# A nanobody against ribosomal RNA small subunit methyltransferase G

Let's begin with a proline, on a loop between a helix and a strand, with charged side chains scattered around it. It belongs to our target, ribosomal RNA small subunit methyltransferase G from Actinomycetota.

Here is the target: MAAGVVSALARLDAALGLGLPASADDRLRRFEVLLRERALPYGLIAETDSGRIWERHVLDCLRAAAVVEPTDRAAYDLGSGAGLPGVVVAIARPGLEVLLVESRRRRAAFLELAAEQLELPNVTVVGRRVEDLGDRVDLCFARALAPLQRSWAMARRLLRPGGRLVYFAGRGSRAPERLLGAVSIRLLETSVLERSGPLVIMTQQ

And here is the starting nanobody: QLQLVESGGGLVQAGGSMRLSCAASRNTSDEIVGWHRQAPGKQRELVAKIYGGKPMYADSVKGRFTISRDNTKNTVYLQMNSLKVEDTAVYYCAAGPKFRFNGYWGQGTQVTVSS

Folding the sequences together gives this model.
Amino acid sequence: MAAGVVSALARLDAALGLGLPASADDRLRRFEVLLRERALPYGLIAETDSGRIWERHVLDCLRAAAVVEPTDRAAYDLGSGAGLPGVVVAIARPGLEVLLVESRRRRAAFLELAAEQLELPNVTVVGRRVEDLGDRVDLCFARALAPLQRSWAMARRLLRPGGRLVYFAGRGSRAPERLLGAVSIRLLETSVLERSGPLVIMTQQ
Amino acid sequence: QLQLVESGGGLVQAGGSMRLSCAASRNTSDEIVGWHRQAPGKQRELVAKIYGGKPMYADSVKGRFTISRDNTKNTVYLQMNSLKVEDTAVYYCAAGPKFRFNGYWGQGTQVTVSS
């Protein structure tokens, strides 16, 4: 750690109990480089984020790893885009199979490059639309996909009973009181990332 | 419908080599084919996979194991070198299209590495 200042990564790890694998820091930094050098010029992440890729995208996404349970085997990253959060979760949780769902060919090509260059055997890029998926999984992630209710409707069909959608909400967002088919709805918040909204975690009946 | 049959397992001394085969009942060249393993009392883990001629490996086997495909025989191989006692497990072949993972599984073949 630099000179008595605990990094945001270390503070987030401690706050959320992530227990990151030894290779995670290096892979996360290499992903940051891919986002800057490849995703940004391709328009896969906003130009206004160019100075804050680490905090705005990488660390923001890393929070979703806290929702992964040891018994979880597979997850969809719905409309993965630049692999946010799916690539970050795959780095943090090598025992979880993460399917990066992205129907747009150029975006899927970036995801294939990322999986290859970061050496992520637990990543599969699925060049299909969400509605064309058939297998049920333990987790779905939704970040910048659709409003919460629509994202839940898309994810419900793909979740086993007891599976969860992890939805990246905006700052100041509150969990809905109820959703059709959700047996629980809860928030995950952390003060480490001051500009992030909560994660909304919805459990399928 | 797809059937997968593993073969080539057995007993080998640490430091030795072994090649596993996964014979498929039909062409799987457009699918992901992979090897998983399960040691007693442990959860099944991915070892290696291949899609479109591009292999990927778990960190624990990288540099020691090589996955390859022979599409003329509908067979995928796992060459295992520099074997360790920790590699002892039942090895399973699995295959499926990219939009459906964990589609089809073989019955498994035992690999035992003795010290």

Every structure and every change in binding here comes from computer prediction, with nothing measured. Numbering runs sequentially along each chain, without an antibody scheme.

That proline is target Pro121, and the nanobody's Leu46, Lys49 and Met56 rest against it. CDR3 reaches toward target Arg128 and Asp135. All the mutations are in the nanobody, each made on the best design so far.

1. We change Phe99 to Leu and Phe101 to Ala, both in CDR3, and predicted affinity decreases. Originally, Phe99 lies against target Arg128, and Phe101 against target Ala74, Leu99 and Val137. The variant cannot be placed reliably, so contacts don't tell us which mutation is responsible. We keep the starting design.

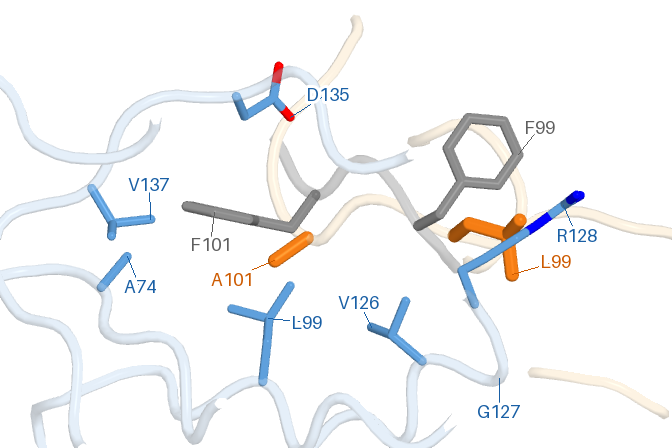
Phe99 to Leu and Phe101 to Ala are overlaid on the earlier pose, with old side chains gray, new ones orange, and target residues, including Leu99, Arg128 and Val137, blue. The close-ups each come from a single predicted structure, whose polar contacts are dashed; the text counts only contacts that most of the models share.

2. With Phe99 to Gln and Gly103 to Tyr, also in CDR3, predicted affinity increases greatly. Glutamine keeps the contact with target Arg128. Where glycine had no lasting partner, tyrosine leans on target Glu97 and hydrogen bonds to it, and nanobody Asn102 now meets target Asp135. The added contacts plausibly help, although the mutations aren't separated. We carry both forward.

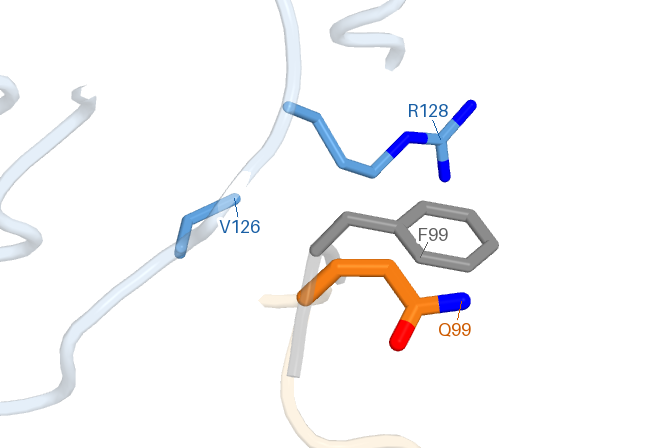
Phe99 to Gln appears beside target Val126 and Arg128.

3. Next come Lys49 to Asp in CDR2 and Tyr103 to Leu in CDR3. Predicted affinity decreases sharply. Lysine hydrogen bonds to target Thr124 and the backbone of Pro121 and Val123, a donor role that aspartate cannot fill. Leucine likewise lacks tyrosine's hydroxyl for target Glu97. Either loss could matter, but no dependable complex emerges to show us.

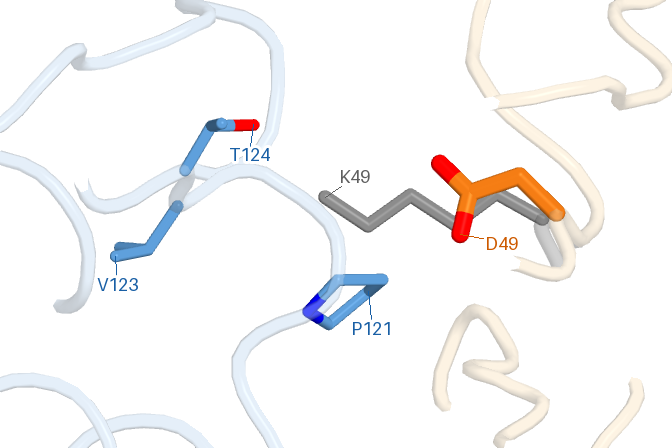
Lys49 to Asp is overlaid on the earlier pose, near target Pro121, Val123 and Thr124.

4. Changing Arg100 to Pro and Phe101 to Tyr brings a large decrease in predicted affinity. Proline gives up the salt bridge to target Asp135. Phe101, by now touching target Ala74, Leu99, Asp135 and Arg160, gives way to a tyrosine that keeps only Ala74. Nanobody Asn102 and Tyr103 lose their contacts too, suggesting that this stretch of CDR3 shifts.

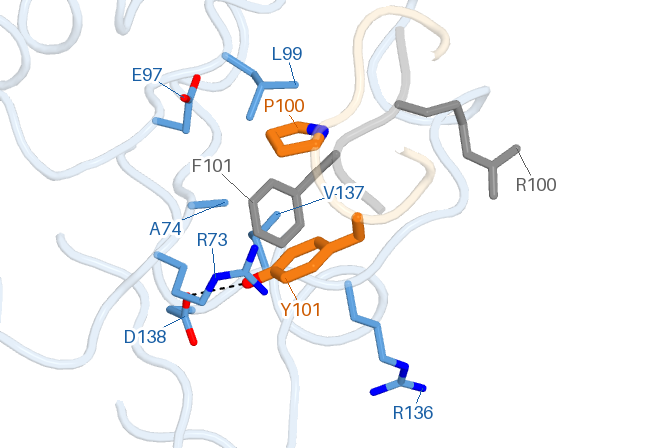
Arg100 to Pro and Phe101 to Tyr appear with target Ala74, Glu97, Leu99 and Val137.

5. What about Phe101 to Tyr alone? Predicted affinity is about unchanged. Tyrosine loses some packing but retains target Ala74 and the hydrogen bond from its own backbone to target Asp135. This points to proline as the trouble in the previous design, perhaps because it constrains the loop. Design 2 remains the best design so far.

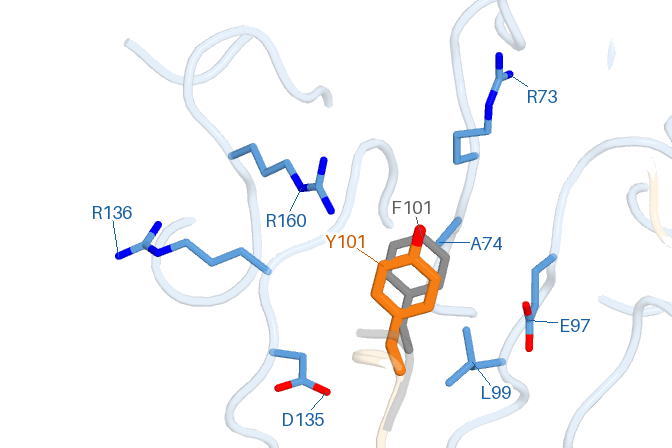
Phe101 to Tyr is shown among target Ala74, Leu99, Asp135 and Arg160.

6. We mutate Lys49 to Ser, and predicted affinity decreases steeply. The variant has no trustworthy placement, but this single mutation does isolate the lysine. Serine is presumably too short to lie along target Pro121 and reach the backbone carbonyls there and at Val123.

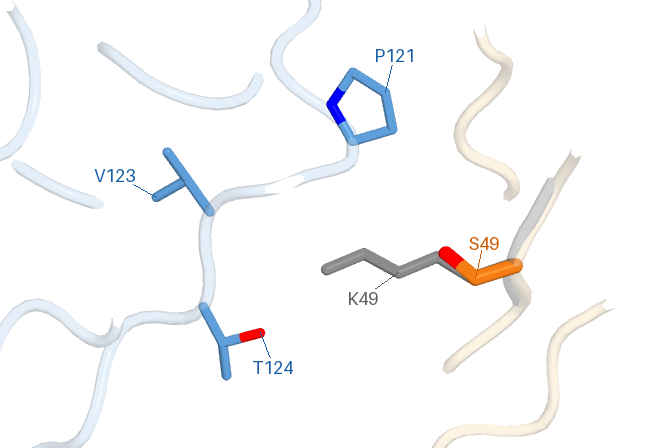
Lys49 to Ser is superimposed on the earlier pose, beside target Pro121, Val123 and Thr124.

7. Back in CDR3, take Gly96 to Arg and Gln99 to Asp: predicted affinity increases. Glycine had no stable contact, whereas arginine forms a salt bridge with target Glu97 and a hydrogen bond with Thr124. Aspartate adds a salt bridge to the existing contact with target Arg128 and touches Val126. Nanobody Tyr51 also engages target Glu112 and Thr124, while a few contacts elsewhere disappear. Complementary charge is a likely explanation, and both mutations go forward.

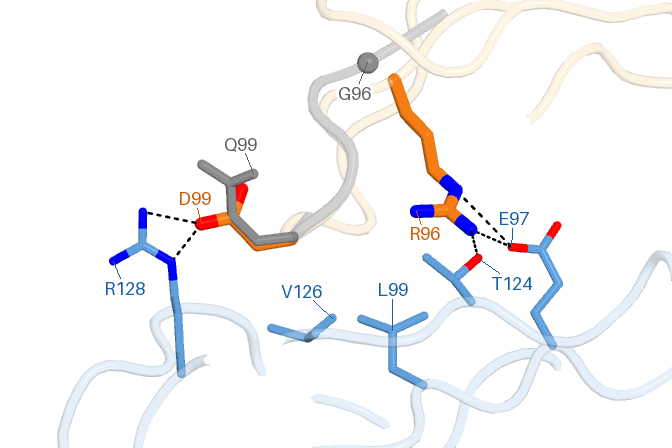
Gly96 to Arg and Gln99 to Asp appear with target Glu97, Thr124, Val126 and Arg128.

8. In CDR2, Tyr51 to Arg with Lys54 to Asn decreases predicted affinity greatly. Arginine pairs with target Glu112, but loses tyrosine's packing and its hydrogen bond to the backbone of target Val125. Asparagine, shorter and neutral, drops lysine's salt bridge to target Glu116. The new charge pair apparently cannot compensate.

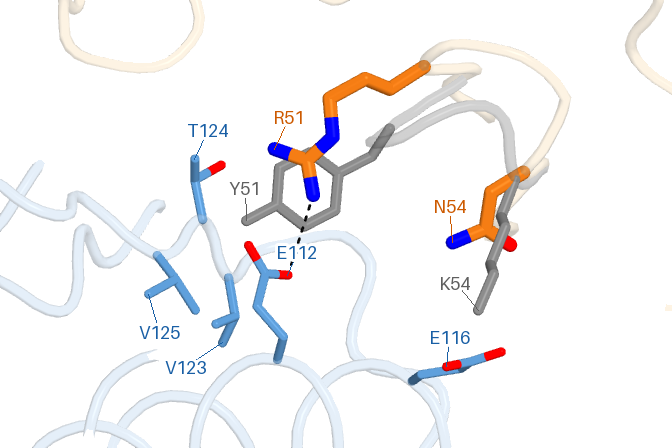
Tyr51 to Arg and Lys54 to Asn are drawn with target Glu112, Glu116 and Val125.

9. Now consider Tyr51 to Glu and Arg96 to His. Predicted affinity decreases by a wide margin. Glutamate puts a negative charge beside target Glu112, where tyrosine offered a hydrogen bond. Histidine holds neither of arginine's target partners, Glu97 and Thr124. Repulsion and the missing salt bridge may both contribute.

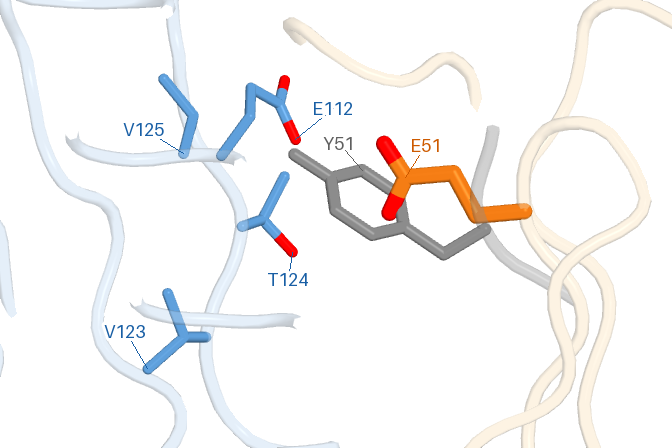
Tyr51 to Glu is shown near target Glu112, Thr124 and Val125.

10. When we combine Ile32 to Phe in CDR1 with Phe101 to Glu in CDR3, predicted affinity decreases sharply. Ile32 sits against target Thr124, where a ring may be too bulky. Phe101 occupies a largely hydrophobic patch bordered by target Asp135, probably a poor home for an acid. Both ideas are tentative, since the variant's position is uncertain.

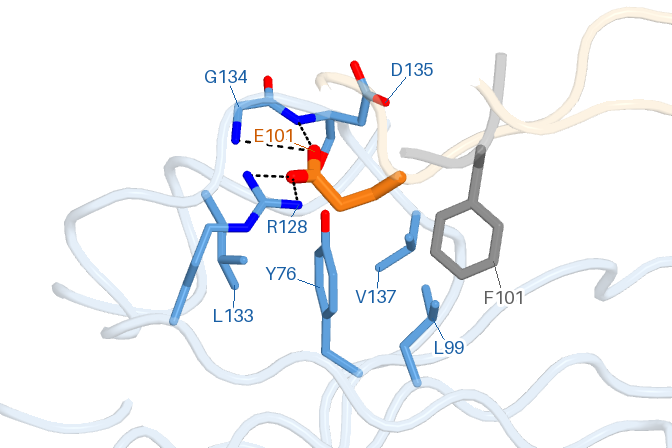
Phe101 to Glu appears among target Tyr76, Leu99, Asp135 and Val137.

11. With Phe101 to Ala on its own, predicted affinity increases. Alanine gives up the ring's contacts with target Ala74, Tyr76 and Val137, yet still touches Leu99 and Asp135 and keeps its backbone hydrogen bond to the latter. Next door, nanobody Asn102 gains hydrogen bonds to target Asp135 through both backbone and side chain. A smaller residue may let the loop settle closer, and we carry it forward. This also casts suspicion on the leucine in design 1, although the surrounding sequence differs.

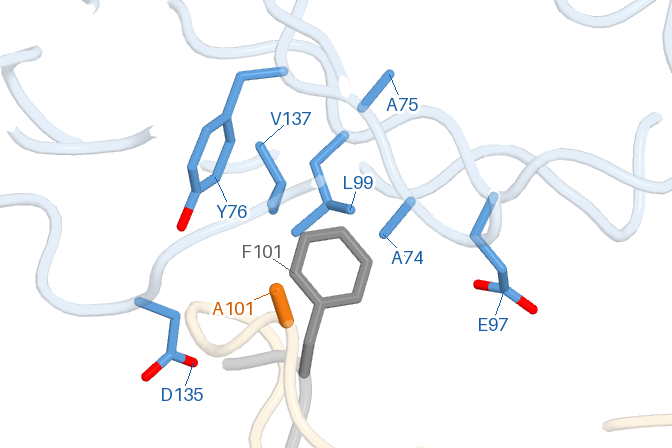
Phe101 to Ala is drawn with target Ala74, Tyr76, Leu99, Asp135 and Val137.

12. Arg96 to Phe and Asp99 to Leu together produce a large decrease in predicted affinity. Neither hydrophobic side chain can replace the salt bridges to target Glu97 and Arg128. We get no reliable complex to inspect, but the result fits a preference for matched charges here.

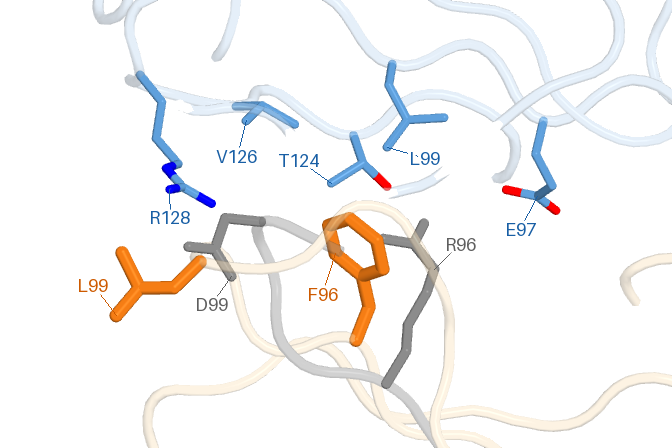
Arg96 to Phe and Asp99 to Leu appear near target Glu97, Thr124 and Arg128.

13. Over in CDR1, Thr28 to Val leaves predicted affinity essentially where it was. Neither side chain makes a persistent contact with the target, which probably explains why swapping a hydroxyl for a methyl matters so little. We keep threonine.

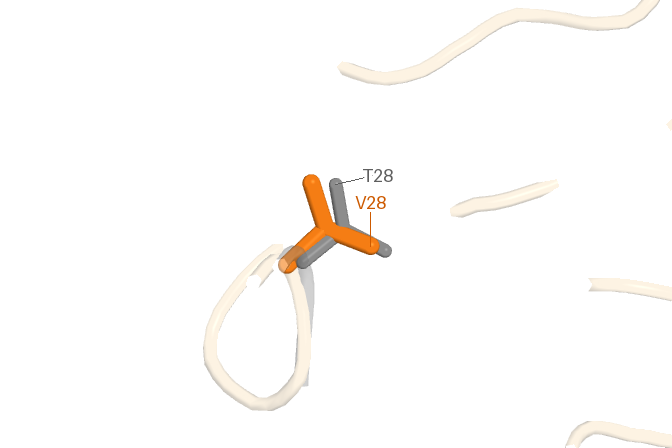
Thr28 to Val is shown, with no target residue near enough to draw.

14. We change Tyr57 to Arg in CDR2, and predicted affinity holds roughly steady. Both residues only graze target Pro121. Nanobody Met56 picks up a contact with target Glu116, without evident benefit, so tyrosine stays.

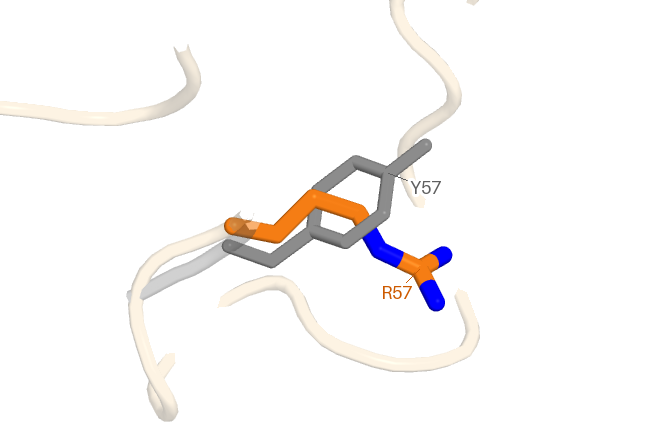
Tyr57 to Arg appears alone, with no target residue within drawing distance.

15. For Arg100 to Tyr and Tyr103 to Trp, predicted affinity is much the same. Position 100 trades its salt bridge with target Asp135 for packing, and tryptophan merely brushes target Glu97, losing the hydrogen bond. Nanobody Asp99 gains contact with target Val126, while Asn102 loses its packing against target Asp135. The two polar links seem dispensable in this setting, but neither mutation is kept.

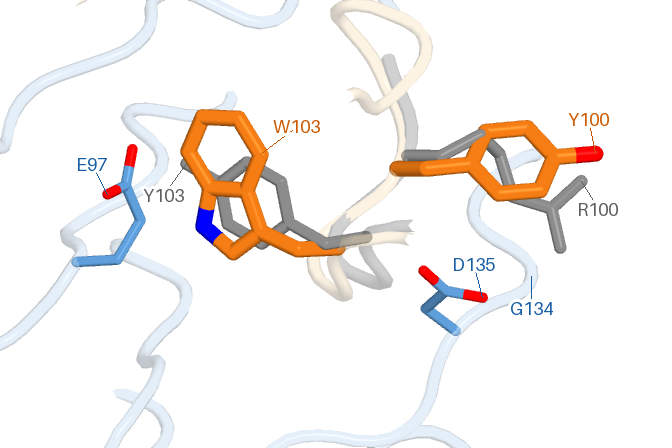
Arg100 to Tyr and Tyr103 to Trp are shown with target Glu97, Gly134 and Asp135.

16. Pair Tyr51 to Ser with Arg100 to Gly, and predicted affinity hardly moves. Serine keeps none of tyrosine's contacts, glycine only skims target Leu99 and Asp135, and nanobody Ala101 loses its packing. The contacts don't explain this tolerance. It does suggest that designs 8 and 9 suffer from the charge introduced at position 51, or from their other mutations, more than from losing tyrosine. Neither change goes forward.

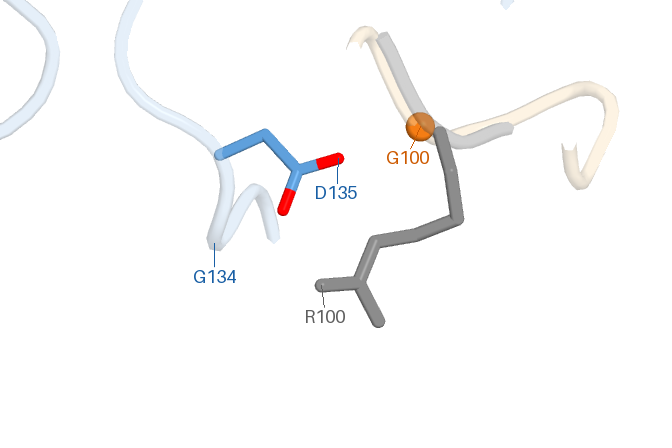
Arg100 to Gly is drawn beside target Gly134 and Asp135.

So the best overall is design 11, with predicted affinity far above the start and a confidently modelled interface. Relative to the start, it carries Gly96 to Arg, Phe99 to Asp, Phe101 to Ala and Gly103 to Tyr.

Here is its sequence: QLQLVESGGGLVQAGGSMRLSCAASRNTSDEIVGWHRQAPGKQRELVAKIYGGKPMYADSVKGRFTISRDNTKNTVYLQMNSLKVEDTAVYYCAARPKDRANYYWGQGTQVTVSS

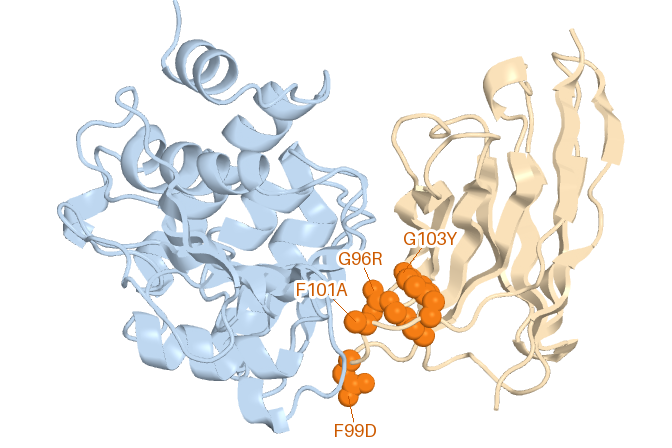
The whole final complex shows the target in pale blue and the nanobody in pale orange, with side chains that differ from the start as orange spheres.

What, then, does this target want? The predictions favor a long hydrogen bond donor, nanobody Lys49, at the target backbone around Pro121. They favor opposite charges, with nanobody Arg96, Asp99 and Lys54 facing target Glu97, Arg128 and Glu116 respectively, though each is tested only in paired mutations. At nanobody position 101 they prefer a small alanine, whose backbone joins Asn102 in holding target Asp135. Nanobody Tyr51, Arg100 and Tyr103 make contacts but tolerate some replacements. For predicted affinity, avoid short residues at position 49, and be wary of charge at 51, histidine or phenylalanine at 96, leucine at 99, proline at 100 and an acid at 101.